Mutational analysis of a nanobody designed against an eL8-family protein

The starting design is a 120-residue nanobody (VHH) modelled against a largely helical face of a ribosomal protein eL8/eL30/eS12/Gadd45 domain-containing protein from Eubacteriales. All structures and all effects on binding are computed predictions, not measurements.

Target sequence: MRPDKVLSMIGIAARAGSIASGEFSTEKAVKGGKACLVILAKDASQNTRKHFSDMCGYRHIPLYEYADKKQLGNCIGKECRASMAVTDQNLAGAIVKKLTETEQLNNGGNR

Starting nanobody sequence: QVQLQESGGGLVQPGGSLRLSCAASGFTLDDFDNYWVRQAPEKGLEWVSTIEAGDGNTYYKDSVKGRFTVSRDNAKNTLYLQMNSLKPEDAAQYYCATGYNDGYSSTSYRGQGTQVTVSS

A model of the two together, with the target as the first chain:
Amino acid sequence: MRPDKVLSMIGIAARAGSIASGEFSTEKAVKGGKACLVILAKDASQNTRKHFSDMCGYRHIPLYEYADKKQLGNCIGKECRASMAVTDQNLAGAIVKKLTETEQLNNGGNR
Amino acid sequence: QVQLQESGGGLVQPGGSLRLSCAASGFTLDDFDNYWVRQAPEKGLEWVSTIEAGDGNTYYKDSVKGRFTVSRDNAKNTLYLQMNSLKPEDAAQYYCATGYNDGYSSTSYRGQGTQVTVSS
């Protein structure tokens, strides 16, 4: 079975010390200017979604929704995670590229 | 039994070259993304390079682009990192690693590492 390319890259980032996960650590990375990308679980609460959407929008940090809390936690060796920040610019760019490819498939339509 | 064994580290002068090897046993490298990370004293782990399962697309940290090349020999089940134009900041313990994540389960394997020293 082929691995999920987004979750695999997040896992690499975590093993390289470039993931801050959980709401407090994600927020700290965003406010401290270390977050290059924020990923939210699709089943994150509305409060979590609004909180990070506002924060990232103000700071112009890319924010994507992907997978669910169990999957995001699992790929970094944790239980459940509603949010995480990627703190390495190169890994963040690679992950965004994979997310954009997945987003195109999800849209399914004209292209 | 799953194993990753790095080799090829050593002492080199600035500007020199080394080729790191990572022999895998107990699983097929090409089924997973394979990557190199490194750790210098008093620093955290740093991602260096990745080669994707199957297609073999490669990614590099900016500071090593053009100097390092990751590759995989599927017949030998071995991952390589060719390191050219080495700089003092490249000195570190280098680890090869692989990860599996299909959305249901997650596993990872990492070797014990091989030391790269760049003398001034």

Residues are numbered sequentially along each chain, not by an antibody scheme. The binder's Y35 in CDR1 and its framework residues L45 and W47 cover a mostly nonpolar patch formed by target I12, A16, N90 and L91. In CDR2, E52 forms salt bridges with target K5 and K98, and Y59 hydrogen bonds to target K98. Nearby, binder K61 pairs with target D88, and binder D62 rests against target N90. In CDR3, N101 makes a backbone hydrogen bond with target D4 and lies against target L7 and C75. From the same loop, D102 and Y104 meet target M1, and S108 meets target R15.

Each mutant is made from the best design so far, called the reference, and is compared with it.

Modelling suggests that the binder gains affinity with G54Y+S105R. Binder G54 has no consistent contact, whereas the tyrosine lies against target R2 and hydrogen bonds to the backbone of target M1. Binder Y59 also picks up target M9. Position 105 only grazes target N74 as either serine or arginine, so the tyrosine is the likelier contributor, although this pair does not separate them. Both mutations enter the reference.

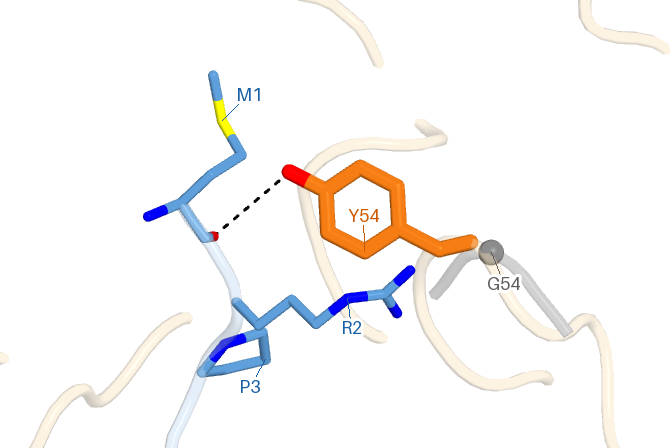
G54Y is shown beside target M1, R2 and P3, with the old side chain in gray, the new one in orange and target residues in blue. Here and below, any dashes link polar atoms that lie close in one sampled model; the text follows the consensus of the predictions, so the two can differ.

The sequence containing Y35T+G103R is predicted to bind far more loosely. In the reference, binder Y35 lies against target I12 and R15, and the backbone of binder G103 hydrogen bonds to target Q71. The mutant cannot be placed reliably on the target. Threonine may be too short to replace the ring, or arginine may disturb a loop shape that glycine permits. Neither mutation is kept.

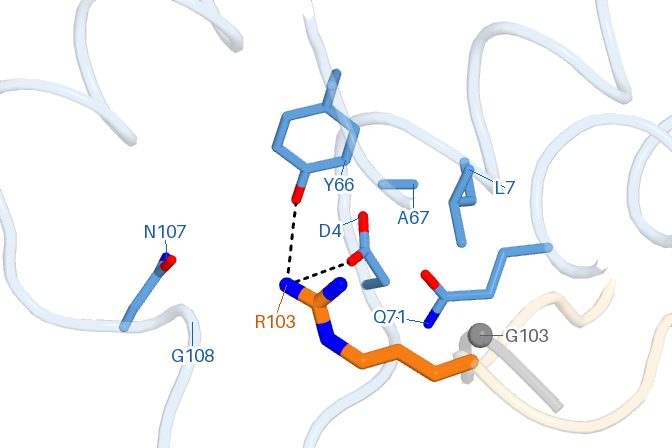
G103R is shown with target residues including D4, L7, Y66 and Q71.

The D55G+Y104G mutant is also expected to bind much more weakly than the reference, and its position on the target is uncertain. It removes the salt bridge from binder D55 to target K5, along with the light contact of binder Y104 with target Q71 and N74. Lost charge and added loop flexibility are both plausible causes.

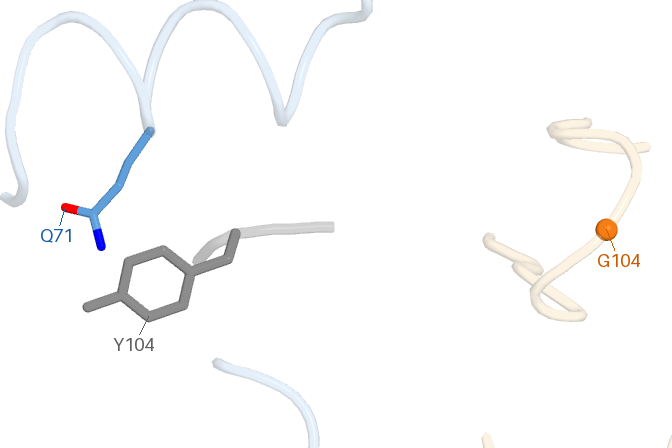
Y104G is shown near target Q71, with the mutant laid onto the reference pose.

In the predictions, the Y100V mutant underperforms the reference by a wide margin. Binder Y100 rests on target P3, and with valine no dependable complex emerges. Aromatic rings stack well on proline, and a short, branched side chain probably cannot reproduce that contact.

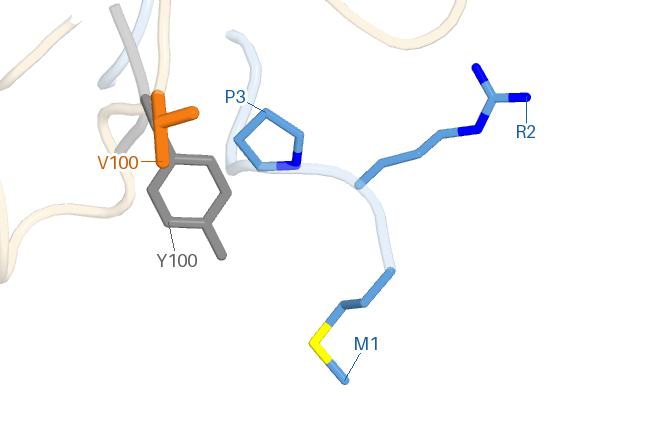
Y100V is shown with target M1, R2 and P3.

After S106L+S108Q, the binder is expected to lose affinity. Binder S106 forms hydrogen bonds with target N74, whereas leucine only brushes target N74, C75 and G77. Binder Q108 stays against target R15 and adds a hydrogen bond to it, and binder N101 gains one to the backbone of target C75. These additions may fail to offset the lost polar anchor at position 106, and the reference stands.

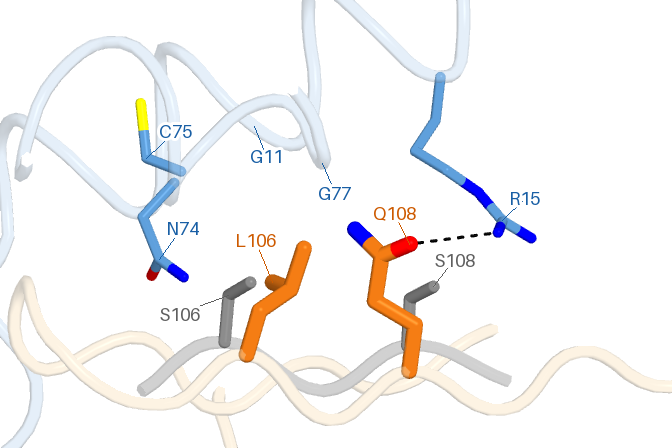
S106L+S108Q is shown with target G11, R15, N74, C75 and G77.

In this binder, D55E+N101Y reduces predicted binding. Glutamate preserves the salt bridge to target K5. Tyrosine lies against target L7, N74 and C75, but the backbone hydrogen bonds from binder N101 to target D4 and S8 disappear, as does the bond from binder D62 to target N90. The bulky ring may displace the CDR3 backbone, although a cost from the longer acid cannot be excluded.

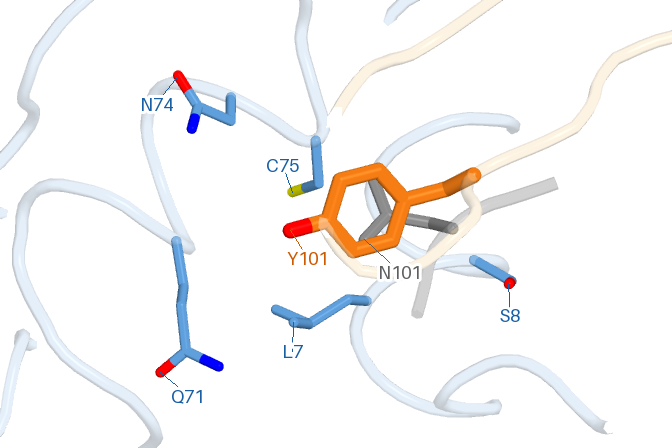
N101Y is shown with target L7, S8, Q71, N74 and C75.

Modelling indicates a large loss of affinity with D31L+Y35V, and gives no trustworthy arrangement of the complex. Binder D31 has no stable contact in the reference, while Y35 covers target I12 and R15. Removal of the ring is therefore the more obvious explanation, but here too it comes with a second mutation.

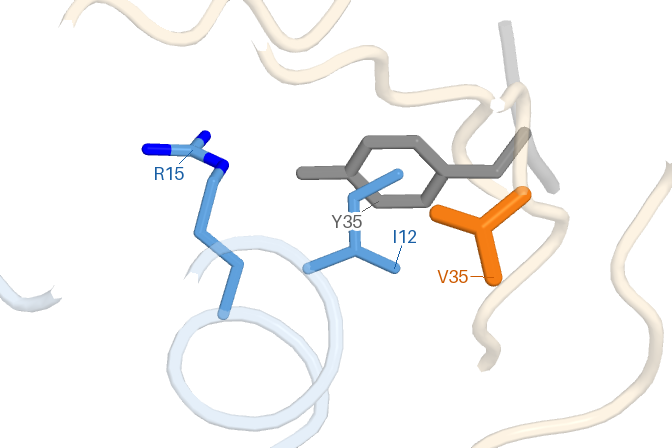
Y35V is shown with target I12 and R15.

The sequence containing D55G alone is predicted to bind far more loosely. The salt bridge to target K5 is removed, and the binder again has no well-defined placement. This mutation is thus enough to account for the result of D55G+Y104G, which leaves the importance of binder Y104 open.

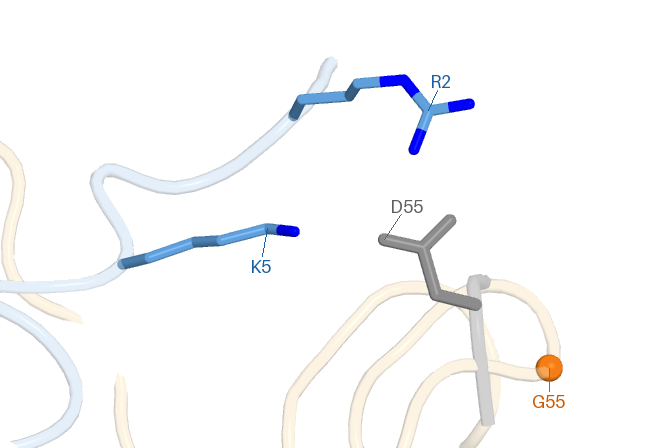
D55G is shown with target R2 and K5, with the mutant laid onto the reference pose.

The D31G+T107K mutant is computed to bind more tightly than the reference. Binder position 31 goes from no steady contact to a faint one with target P3, and position 107 has no lasting contact before or after. Elsewhere, binder Y54 gains contact with target P3, and binder Y100 hydrogen bonds to the backbone of target M1. Glycine may let the neighbouring loops settle around the target's N-terminus, but the contacts do not establish which mutation matters. Both are carried forward.

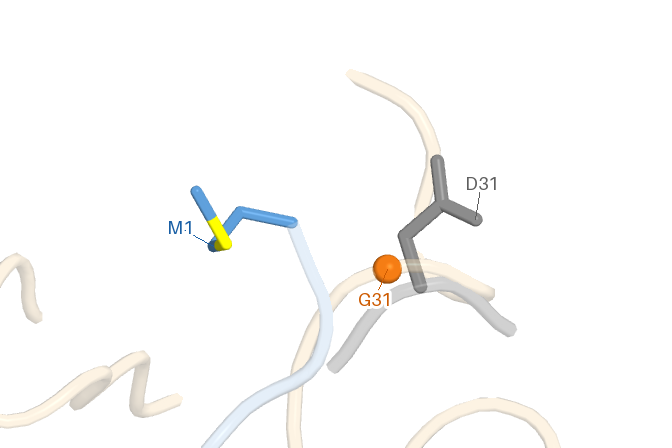
D31G is shown with target M1.

Predicted binding of the Y35N+Y59V mutant falls far below that of the new reference. Before mutation, binder Y35 touches target I12 and hydrogen bonds to target R15, while binder Y59 spans target M9, A94 and K98 and hydrogen bonds to that lysine. No reliable complex is obtained afterwards. The smaller side chains probably leave helical surface uncovered, though their separate costs are unknown.

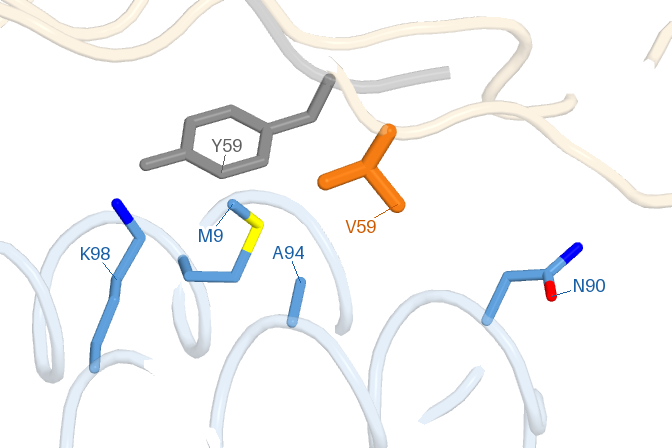
Y59V is shown with target M9, N90, A94 and K98.

After E52D+D55W, a large drop in affinity is expected. The shorter acid at binder position 52 keeps its salt bridge to target K98 but loses target K5. Binder D55, which now pairs with target R2 and K5, gives way to a tryptophan that merely leans on that lysine. At target N90, binder K61 gains contact and binder D62 loses a hydrogen bond. Bulk appears to be a poor substitute for charge pairing at this basic patch.

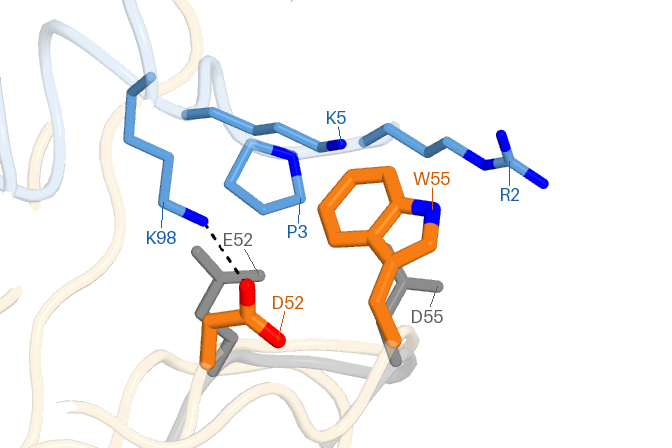
E52D+D55W is shown with target R2, P3, K5 and K98.

In this binder, the reversion Y54G reduces modelled binding. The ring's contacts with target R2 and P3 vanish, and binder D55 loses its salt bridge to target K5, although binder Y104 gains contact with target M1. Because binder R105 is still present, this mutant isolates a benefit from the tyrosine, which may also help to position the adjacent aspartate.

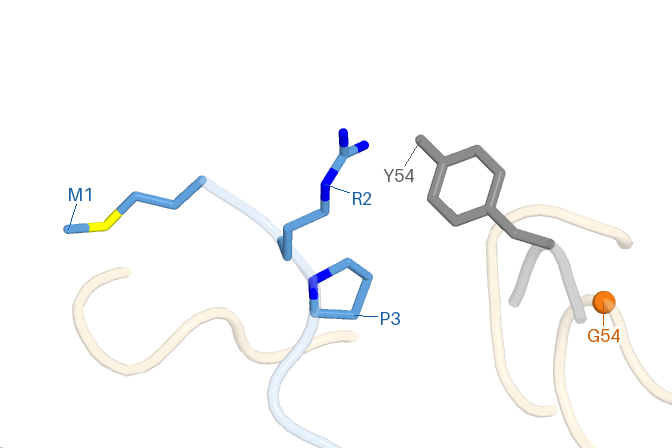
Y54G is shown with target M1, R2 and P3.

Modelling suggests that D55H costs the binder much of its affinity. The salt bridges to target R2 and K5 are lost, and histidine finds no steady partner. Binder E52 also loses target K5, and binder Y54 loses target P3. A mostly neutral side chain here seems to loosen the surrounding CDR2 contacts, in keeping with a need for negative charge.

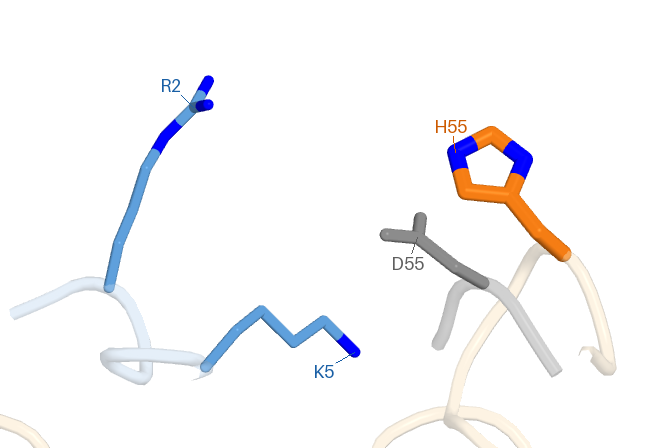
D55H is shown with target R2 and K5.

The sequence containing Y54D+R105S is predicted to bind more loosely. Aspartate retains none of the tyrosine's contact with target R2 and P3, while position 105 still only skims target N74. Binder W47 gains target A16, but the binder loses the E52 salt bridge to target K5, the Y59 hydrogen bond to target K98 and the D62 contact with target N90. Despite the basic residues nearby, position 54 appears better served by a ring than by another acid.

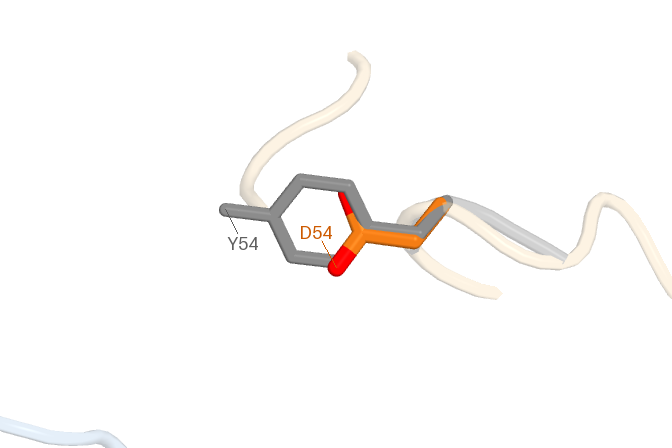
Y54D is shown with the reference binder laid onto the new pose and no target residue close enough to be drawn.

The T50W mutant is computed to bind far more weakly than the reference. Threonine scarcely reaches target I12, whereas tryptophan lies against target M9, I12 and L91. The backbone of binder A53 gains a hydrogen bond to target K5, but binder L45 leaves target A16. The added nonpolar contacts do not explain the loss; one possibility is that the large ring wedges the framework away from the helix.

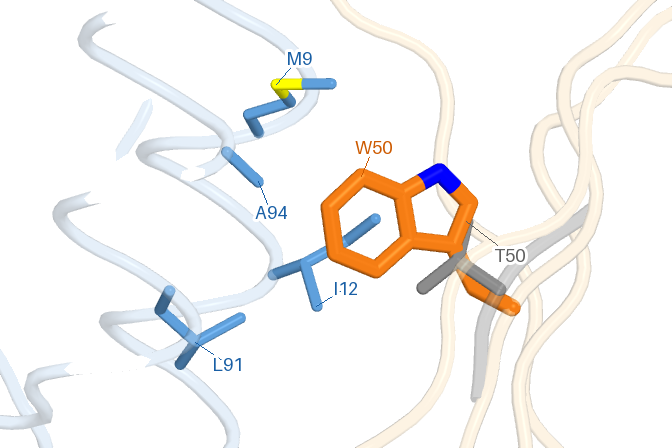
T50W is shown with target M9, I12, L91 and A94.

In predicted binding, the G99E mutant outperforms the reference by a wide margin. Glycine makes only marginal contact with target R15. Glutamate extends along target S8, G11, I12 and R15 and forms a salt bridge with the arginine, while binder S108 gives up its packing there. The new side chain appears to fill vacant space along the helix and to supply a complementary charge. G99E joins the reference.

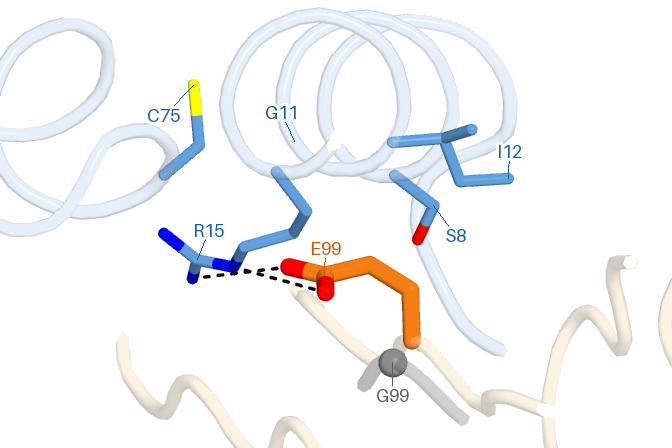
G99E is shown with target S8, G11, I12, R15 and C75.

After Y35V+D102S, the binder is expected to show a large loss of affinity. Valine keeps the contact with target I12 but does not reach target R15. Serine rests on target M1, where aspartate had lightly touched target residues M1 to D4. The binder also loses Y59 packing against target A94, E99 packing against target R15 and the N101 hydrogen bond to target N74. The result fits a role for binder Y35 in supporting neighbouring contacts, although D102S may contribute.

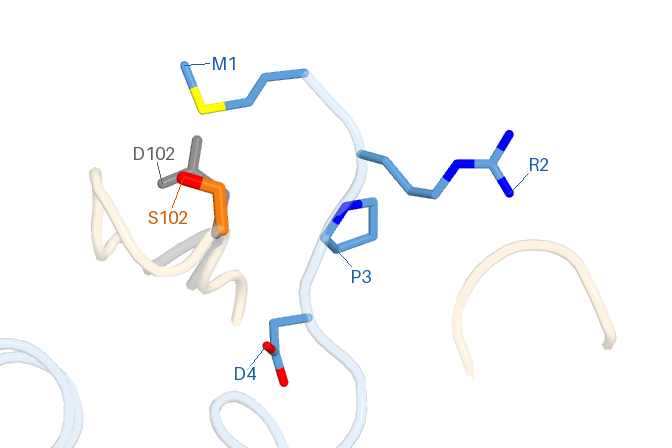
D102S is shown with target M1, R2, P3 and D4.

In this binder, Y100V+N101Q reduces predicted binding. Valine loses the tyrosine's contact with target P3 and its hydrogen bond to the backbone of target M1. Glutamine lies against target L7, S8 and C75 but lacks the hydrogen bonds that binder N101 makes to target D4, S8 and N74. Binder D33, L45 and Y54 lose contact with target I12, A16 and P3, respectively. New hydrogen bonds run from binder D33 to target S8 and from binder Y104 and S106 to target N74. The loss is milder than for Y100V alone, perhaps because binder E99 now steadies CDR3, but the backgrounds differ in several ways.

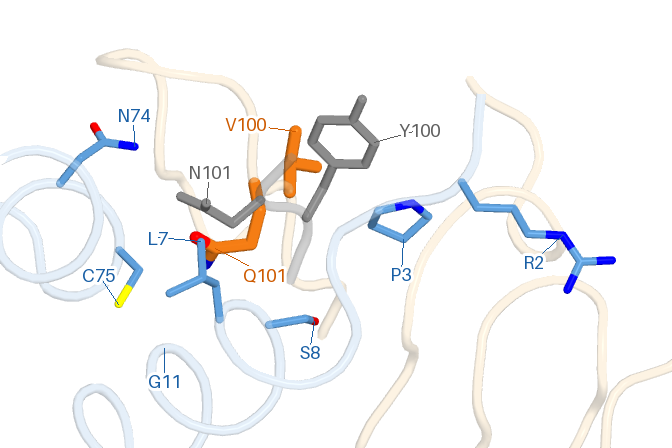
Y100V+N101Q is shown with target residues including P3, L7, S8, N74 and C75.

The best design overall carries D31G+G54Y+G99E+S105R+T107K. It is predicted to bind far better than the starting design, and its interface is modelled with confidence.

Final nanobody sequence: QVQLQESGGGLVQPGGSLRLSCAASGFTLDGFDNYWVRQAPEKGLEWVSTIEAYDGNTYYKDSVKGRFTVSRDNAKNTLYLQMNSLKPEDAAQYYCATEYNDGYRSKSYRGQGTQVTVSS

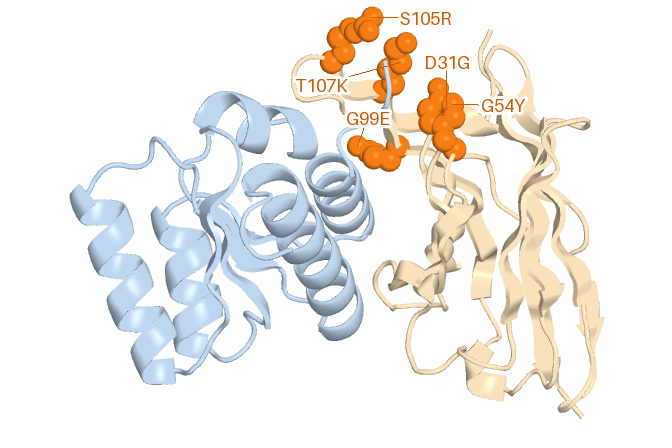
The whole final complex is shown with the target in pale blue, the binder in pale orange and the side chains that differ from the start as orange spheres.

Against this target, the predictions favor acidic side chains placed directly opposite its basic residues: binder E99 at target R15, binder D55 at target R2 and K5, and binder E52 at target K98. Single mutations support the first two. They also favor aromatic rings beside these charges, with binder Y54 and Y100 around target P3, binder Y35 over target I12 and R15, and binder Y59 across target M9, A94 and K98. The evidence for Y35 and Y59 comes only from paired mutations, as does that for keeping the small polar binder residues N101 and S106. The framework contacts of L45, W47, K61 and D62 persist but are untested, and the individual value of binder G31, R105 and K107 is unresolved.

The predictions disfavor removing the charge at binder position 55, replacing the tyrosines at 35, 54, 59 or 100 with smaller residues, placing tryptophan at 50 and, less certainly, enlarging 101 or 106. A larger side chain is favored most clearly where a glycine leaves room beside the target and the replacement suits the surface opposite, as at binder positions 54 and 99.